# Nanobody variants against a bacterial N-acetyltransferase domain-containing protein

Target sequence: MPVLTHRLARLDDLPDLRSLMQRAIEGLQRGYLTPAQIRTSHKVMGLDTQLVHDQSYFIVEREGRIAGCGGWSWRATLFGGDDSVVARAPAALDPTTDAARIRAMYTDPAFVRQGVGSAIIALCEGAARAHGFRRAEMMATLAGVPLYTAHGYRPIEPFTTDPIDGVTVPLIRMGKDLA

Starting nanobody, numbered sequentially rather than by an antibody scheme: QVQLVESGGGLVQPGGSLRLSCAASGFTFSDHYMNWVRQPPGKGLEWVSGIFPPRDFTTYADSVEGRFTIIRDNDKKMVYLQMTSLKTEDTAVYYCAKDNPGERNGGLRRFNLESEGQGTQVTVSS

Computed backbone of the complex, before any changes:
């Protein structure tokens, strides 16, 4: 079986990561969102370079190719990338009371169902626990809900993005106690 | 203008079943996310289930997963909640709620958890 490897993302990875994120949004949101919602998703999702600077963004590779990426954060921001209209909340969380944030999870459509998302989740949870966090949360896309459910995350409540030209993108906040 | 009218509640024994209905008017029904929320005795509103267009993706609170089913009929402008294996902790007034892009910093909005109707009482008791 091909072996997944992992590493932290670096700034040199940004062009490849942006390309992967575009493919993932276009390829994996189909069937869960309308075409208009997919177009809007590019404006509210994407790469958050703070995660790369924080050394908390992972890349998973298979056979020397980037298969997926995702990260976690000790900062309050729940969702969105550098170019999104979603505001940042860079303040540090309290690991004893707040949940760590799982952020910016993307799998290349060519590598779906090969354990990539699961590997990234395990890396993020391990790092969050090592930083003292007892819980983790994310703003899940509808397409991501099955992956997170399979890893013990449960829905907390629904959200949407602000309308852009009348279009909103649905999200579900999901959470899990870290053991 | 928006009207949501819940019905179908009642008294049932633990393990029983009920089907709640919500009749909607005053908005373009098929374009909106619809939810069920409930208010247990002496407690605030809690989210139960949601259904999301266009493919009617459904989600459920952990406490009801596997027991409740949310159903949408766009032609009749109806939302249903099929409840089975009812427990005493399911006792509550149940409301349907239309999503409402309320204000929130950060460009994210909570679905509207406020009810516009009178709700329908579900009581699960031996």

All structures and binding effects here are computed rather than measured, and may be mistaken.

## 1. p.Tyr33Ala/p.Phe57Val

Two aromatic binder residues shrink. Tyr33 rests against target Thr160 and Pro170 and hydrogen-bonds to Thr168, while binder Phe57 lies against target Tyr32, Leu142 and Val145.

The variant ranks lower than the starting design, which remains the parent, the best design so far. No reliable binding pose emerges. Lost nonpolar surface is a plausible cause, but neither mutation can be blamed individually.

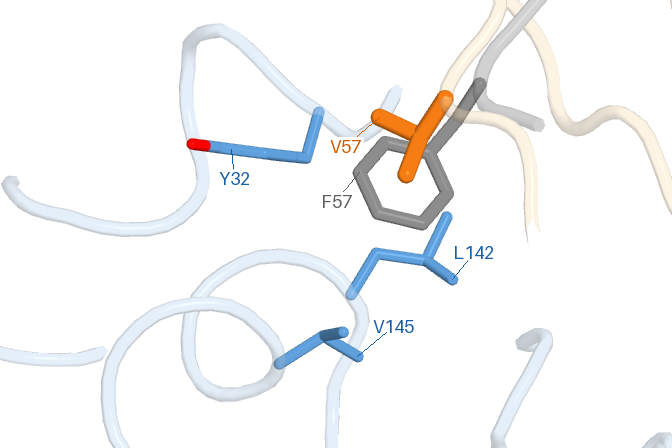
Binder p.Phe57Val beside target Tyr32, Leu142 and Val145, with the old side chain gray, the new one orange and target residues blue. These views use one predicted model apiece and draw its polar contacts as dashes; the text follows the consensus of the predictions, so the two can differ.

## 2. p.Asn105Val

Binder Asn105, a polar residue with no consistent partner on the target, becomes a nonpolar one of similar size.

The modelled interface improves greatly, and this variant becomes the parent. Val105 sits against target Phe159. Elsewhere, binder Leu108 gains target Leu171, and binder Tyr33 loses its packing against target Thr160. Valine probably helps because it can cover an aromatic ring without the cost of stripping water from an amide.

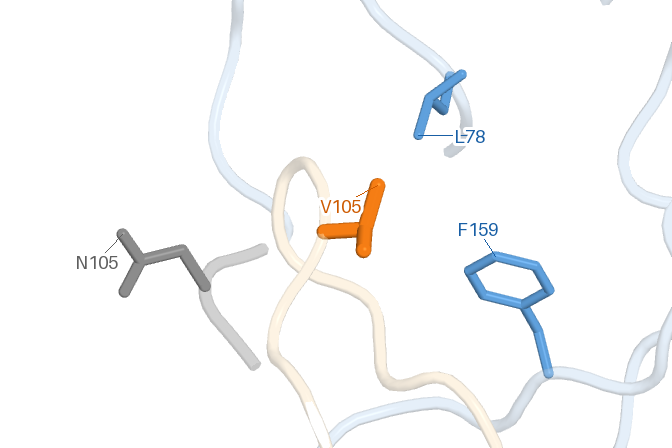
Binder p.Asn105Val near target Leu78 and Phe159, with the old binder superimposed on the new pose.

## 3. p.Phe52Asp

Binder Phe52, whose ring contacts target Leu142, Pro170 and Ile172, is replaced by a short acidic residue.

This is predicted to weaken binding severely. Asp52 retains only target Leu142. Binder Tyr33 now touches that leucine too, but loses the hydrogen bond it makes to target Gln37 in the parent. The likely problem is twofold: a hydrophobic patch loses its cover, and a charge lands where it is poorly solvated.

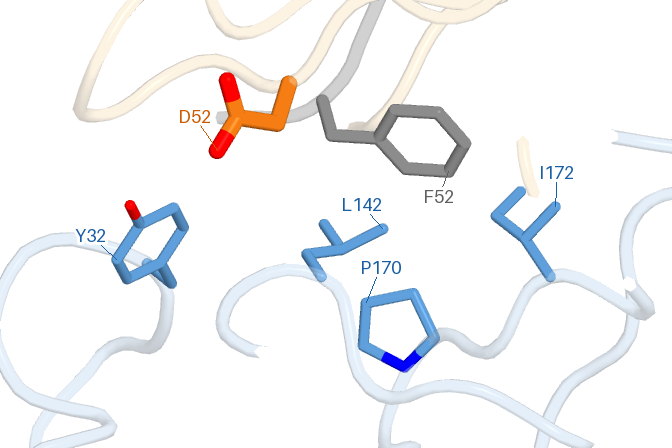
Binder p.Phe52Asp among target Tyr32, Leu142, Pro170 and Ile172.

## 4. p.Pro54Leu

Leucine replaces binder Pro54, which leans on Leu33 in a target loop.

The variant underperforms in silico. Yet Leu54 spreads across target Gly31, Tyr32, Leu33 and Thr34, and binder Arg55 also reaches Tyr32, while the hydrogen bond from binder Tyr33 to target Gln37 disappears. Broader contact is not automatically better. Proline restricts the backbone, and its hold on the binder's loop shape may matter more than leucine's reach.

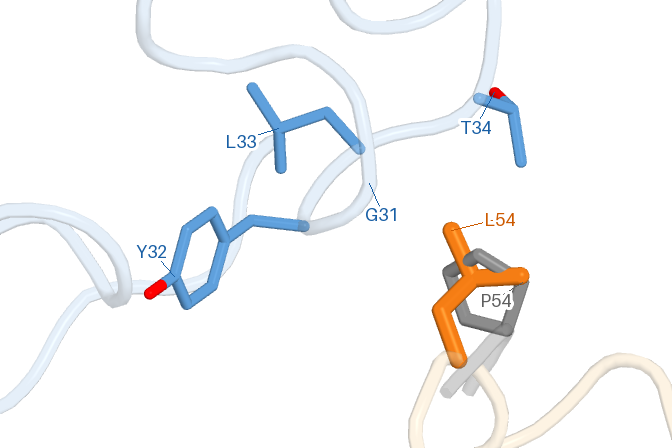
Binder p.Pro54Leu alongside target Gly31, Tyr32, Leu33 and Thr34.

## 5. p.Phe111Lys

Binder Phe111 lies along a target strand, touching Pro158, Phe159 and Thr160. Here it becomes a flexible, positively charged lysine.

The modelled interface deteriorates. Lys111 finds no lasting contact, and the nanobody shifts. New contacts appear, including a backbone hydrogen bond between binder Gly102 and target Thr160. However, binder Arg104 loses its salt bridge to target Asp162, and binder Val105 and Leu108 leave target Phe159 and Phe79, respectively. A nonpolar residue at 111 may help hold this binder loop in place.

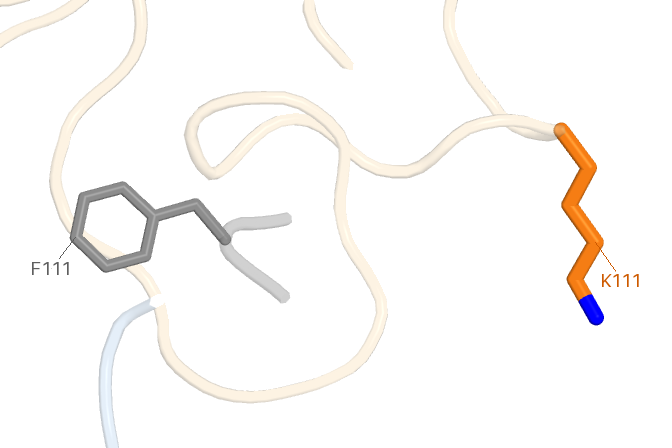
Binder p.Phe111Lys, with the old binder superimposed on the new pose and no target residue near enough to draw.

## 6. p.Phe111Arg

The same binder phenylalanine, resting on target Pro158, Phe159 and Thr160, now becomes arginine.

This variant ranks far lower than the parent, and its pose is too uncertain for contacts to be assigned. Together with lysine, it suggests that a long cationic side chain suits this largely nonpolar stretch poorly.

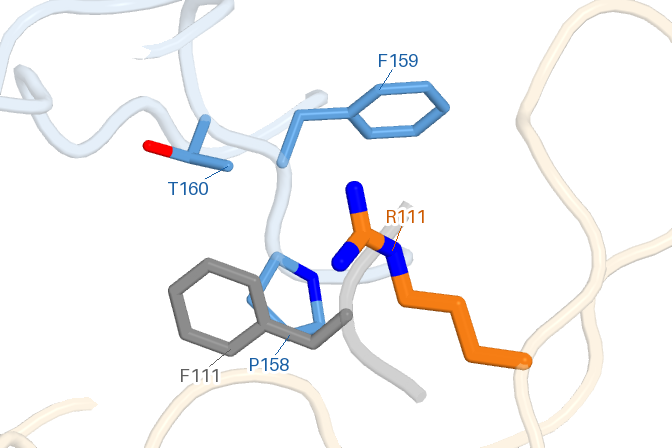
Binder p.Phe111Arg, superimposed on the parent's pose, beside target Pro158, Phe159 and Thr160.

## 7. p.Phe57Ile/p.Arg104His

In the parent, binder Phe57 spans target Tyr32, Leu142 and Val145, and binder Arg104 forms a salt bridge with target Asp162.

Changing both is predicted to weaken binding considerably. Ile57 keeps only target Tyr32, while His104 touches and hydrogen-bonds to Asp162 in place of the salt bridge. Among other losses, binder Val105 leaves target Phe159. Shorter reach at 57 and lost charge pairing at 104 could both contribute.

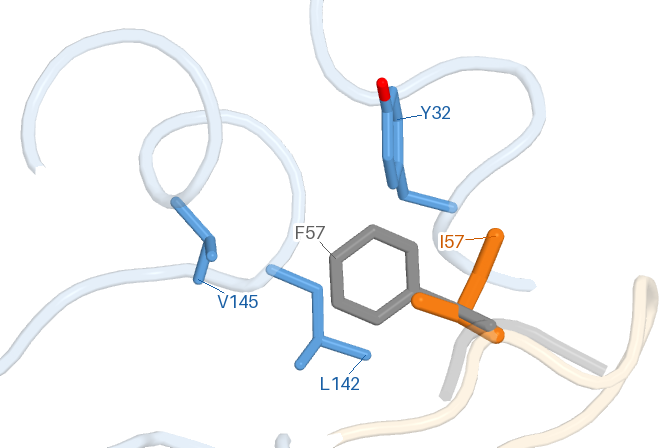
Binder p.Phe57Ile with target Tyr32, Leu142 and Val145.

## 8. p.Phe57Met/p.Arg110His

Methionine replaces binder Phe57 against target Tyr32, Leu142 and Val145. Histidine replaces binder Arg110, which contacts target Phe159 and forms a salt bridge with Glu157.

In silico, the pair underperforms by a wide margin. Met57 keeps the ring's partners, and His110 still touches Phe159, but a hydrogen bond to Glu157 replaces the salt bridge. Histidine is mostly neutral at physiological pH, so lost charge may matter, as may methionine's flexibility. The effects cannot be separated.

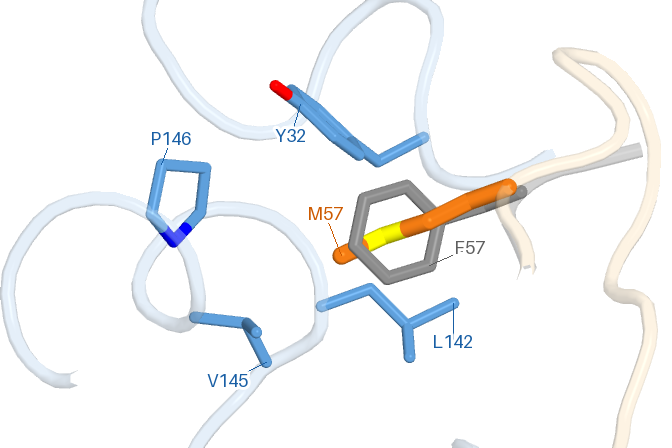
Binder p.Phe57Met with target Tyr32, Leu142, Val145 and Pro146.

## 9. p.Arg55Thr/p.Phe57Asp

Binder Arg55 touches target Gly31 and hydrogen-bonds to its backbone. It changes together with binder Phe57, the partner of target Tyr32, Leu142 and Val145.

The result ranks lower. Thr55 only grazes target Gly31 and Tyr32, and Asp57 keeps Tyr32 but loses the helical residues Leu142 and Val145. Both replacements may be too short, and a carboxylate is an unlikely match for that nonpolar helix surface.

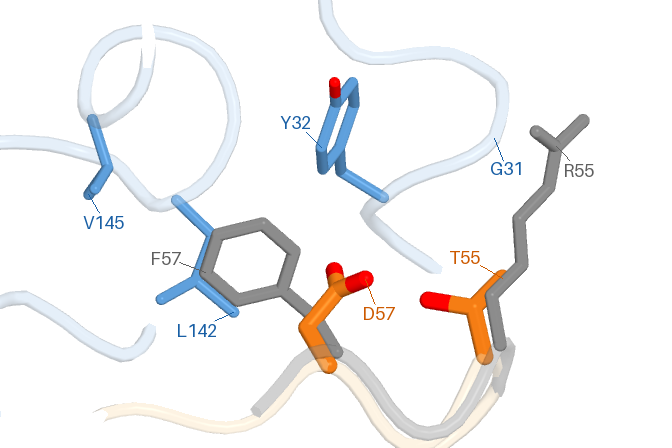
Binder p.Arg55Thr/p.Phe57Asp near target Gly31, Tyr32, Leu142 and Val145.

## 10. p.Tyr33Trp/p.Phe52Ser

Binder Tyr33, which touches target Pro170 and hydrogen-bonds to Gln37, grows. Binder Phe52, covering target Leu142, Pro170 and Ile172, shrinks.

The modelled interface deteriorates sharply. Trp33 reaches target Leu142, Pro158, Pro170, Leu171 and Ile172, whereas Ser52 hardly makes contact. Binder Val105 loses target Phe159, and binder Leu108 loses target Thr161 and Leu171. Covering the patch from position 33 apparently does not substitute for a ring at 52, although tryptophan may carry its own cost.

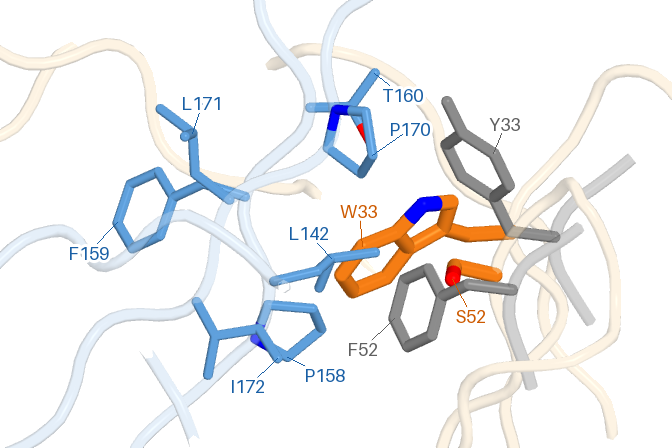
Binder p.Tyr33Trp/p.Phe52Ser amid target residues including Leu142, Pro158, Pro170 and Ile172.

## 11. p.Phe52Ser/p.Gly106Val

Serine again replaces binder Phe52 over target Leu142, Pro170 and Ile172. Binder Gly106, which skims target Leu78, Val86 and Ala87, becomes valine.

Predicted binding weakens greatly. Ser52 merely brushes target Gly31, Tyr32 and Leu142, and Val106 has no stable partner. This fits a need for hydrophobic bulk at 52, though losing glycine's backbone freedom could also hurt.

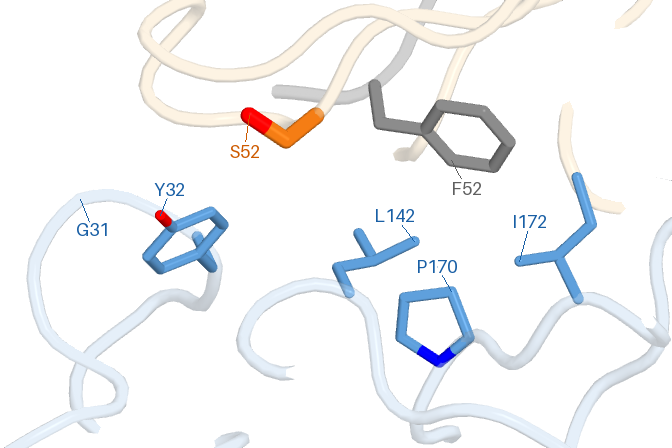
Binder p.Phe52Ser with target Gly31, Tyr32, Leu142, Pro170 and Ile172.

## 12. p.Phe111Val

Binder Phe111, against target Pro158, Phe159 and Thr160, becomes a smaller, branched residue.

The variant outperforms the parent in silico and takes its place. Val111 still contacts Pro158 and Phe159, and its backbone now hydrogen-bonds to that of Pro158. Binder Pro101 also gains target Pro163. Unlike lysine or arginine, valine is compact, nonpolar and inclined toward extended conformations, which may let the two backbones approach.

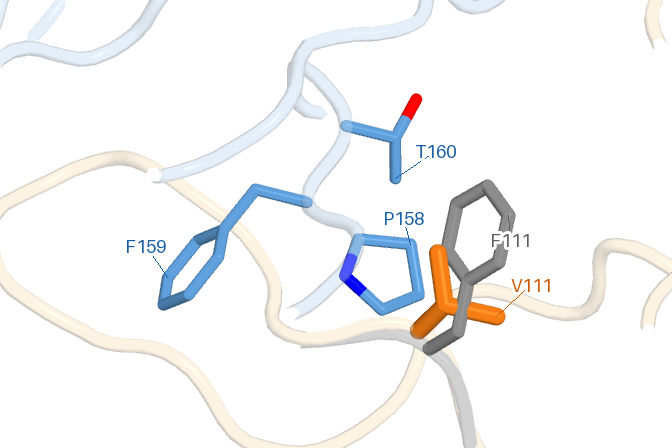
Binder p.Phe111Val beside target Pro158, Phe159 and Thr160.

## 13. p.Tyr33Leu/p.Phe52Trp

In a parent now carrying Val105 and Val111, binder Tyr33 touches target Pro170, and binder Phe52 covers target Leu142, Pro170 and Ile172.

The double mutant ranks higher and becomes the parent. Trp52 keeps the same partners, binder Leu33 meets target Pro158, and binder Thr59 gains target Pro155. Some contacts go, including that of binder Pro54 with the target's own Leu33. A larger ring beside a smaller neighbor may fit the patch better, but the credit belongs to the pair.

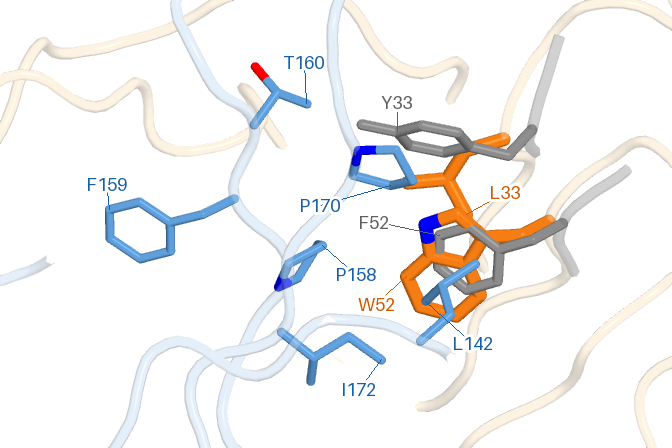
Binder p.Tyr33Leu/p.Phe52Trp amid target residues including Leu142, Pro158, Pro170 and Ile172.

## 14. p.Pro53Asn

Binder Pro53, in only glancing contact with target Tyr32, becomes asparagine.

The mutation is predicted to weaken binding. Asn53 is just as peripheral, so its own contacts do not explain the result. Elsewhere, binder Leu33 and Trp47 lose target Pro158 and Glu157, respectively, while binder Leu108 and Arg109 gain some packing. As at 54, proline may serve to shape the loop.

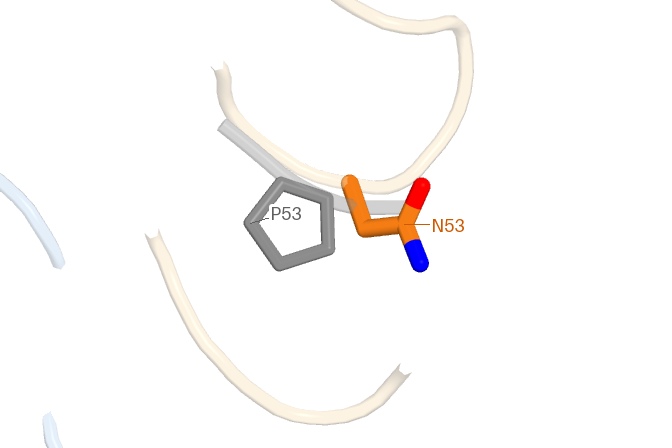
Binder p.Pro53Asn, with no target residue near enough to draw.

## 15. p.Phe57Trp

A larger aromatic replaces binder Phe57 against target Tyr32, Leu142 and Val145.

This variant ranks lower. Trp57 contacts target Gly31 and Tyr32 but leaves the helix, and target Ile172 exchanges binder Thr59 for binder Trp47. Aromatic character alone seems insufficient: the indole may be too bulky for the space phenylalanine occupies.

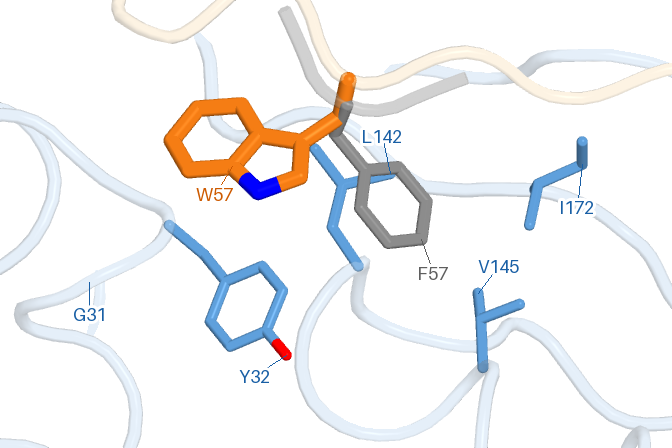
Binder p.Phe57Trp with target Gly31, Tyr32, Leu142, Val145 and Ile172.

## What the predictions favor

The best design is variant 13, which carries p.Tyr33Leu/p.Phe52Trp/p.Asn105Val/p.Phe111Val. It ranks far higher than the start, and its interface is modelled with confidence.

Final sequence: QVQLVESGGGLVQPGGSLRLSCAASGFTFSDHLMNWVRQPPGKGLEWVSGIWPPRDFTTYADSVEGRFTIIRDNDKKMVYLQMTSLKTEDTAVYYCAKDNPGERVGGLRRVNLESEGQGTQVTVSS

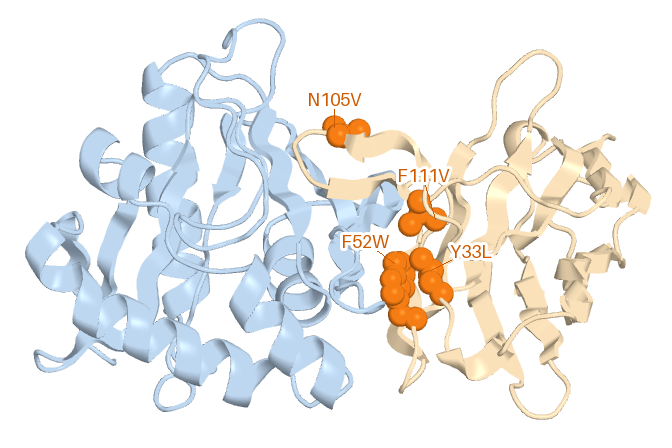
The final complex, with the target pale blue, the binder pale orange and side chains that differ from the start as orange spheres.

The predictions favor well-fitted hydrophobic side chains. Binder position 52 prefers an aromatic ring over target Leu142, Pro170 and Ile172, with tryptophan doing best when paired with binder Leu33. At binder 57, phenylalanine bridges target Tyr32 and the helix; every variant replacing it ranks lower, though only tryptophan is tested alone. Valines at binder 105 and 111 suit the target strand around Pro158 and Phe159.

Binder Trp47 and Leu108 add broad packing, and salt bridges join binder Asp62 to target Arg154, binder Arg104 and Arg109 to target Asp162, and binder Arg110 to target Glu157. These look worth keeping, although no variant isolates their contributions.

The predictions disfavor small polar residues at binder 52, long positive side chains at 111, and replacing the prolines at 53 and 54. Adding contacts is no guarantee of a higher rank: here, shape and chemical fit appear to matter more.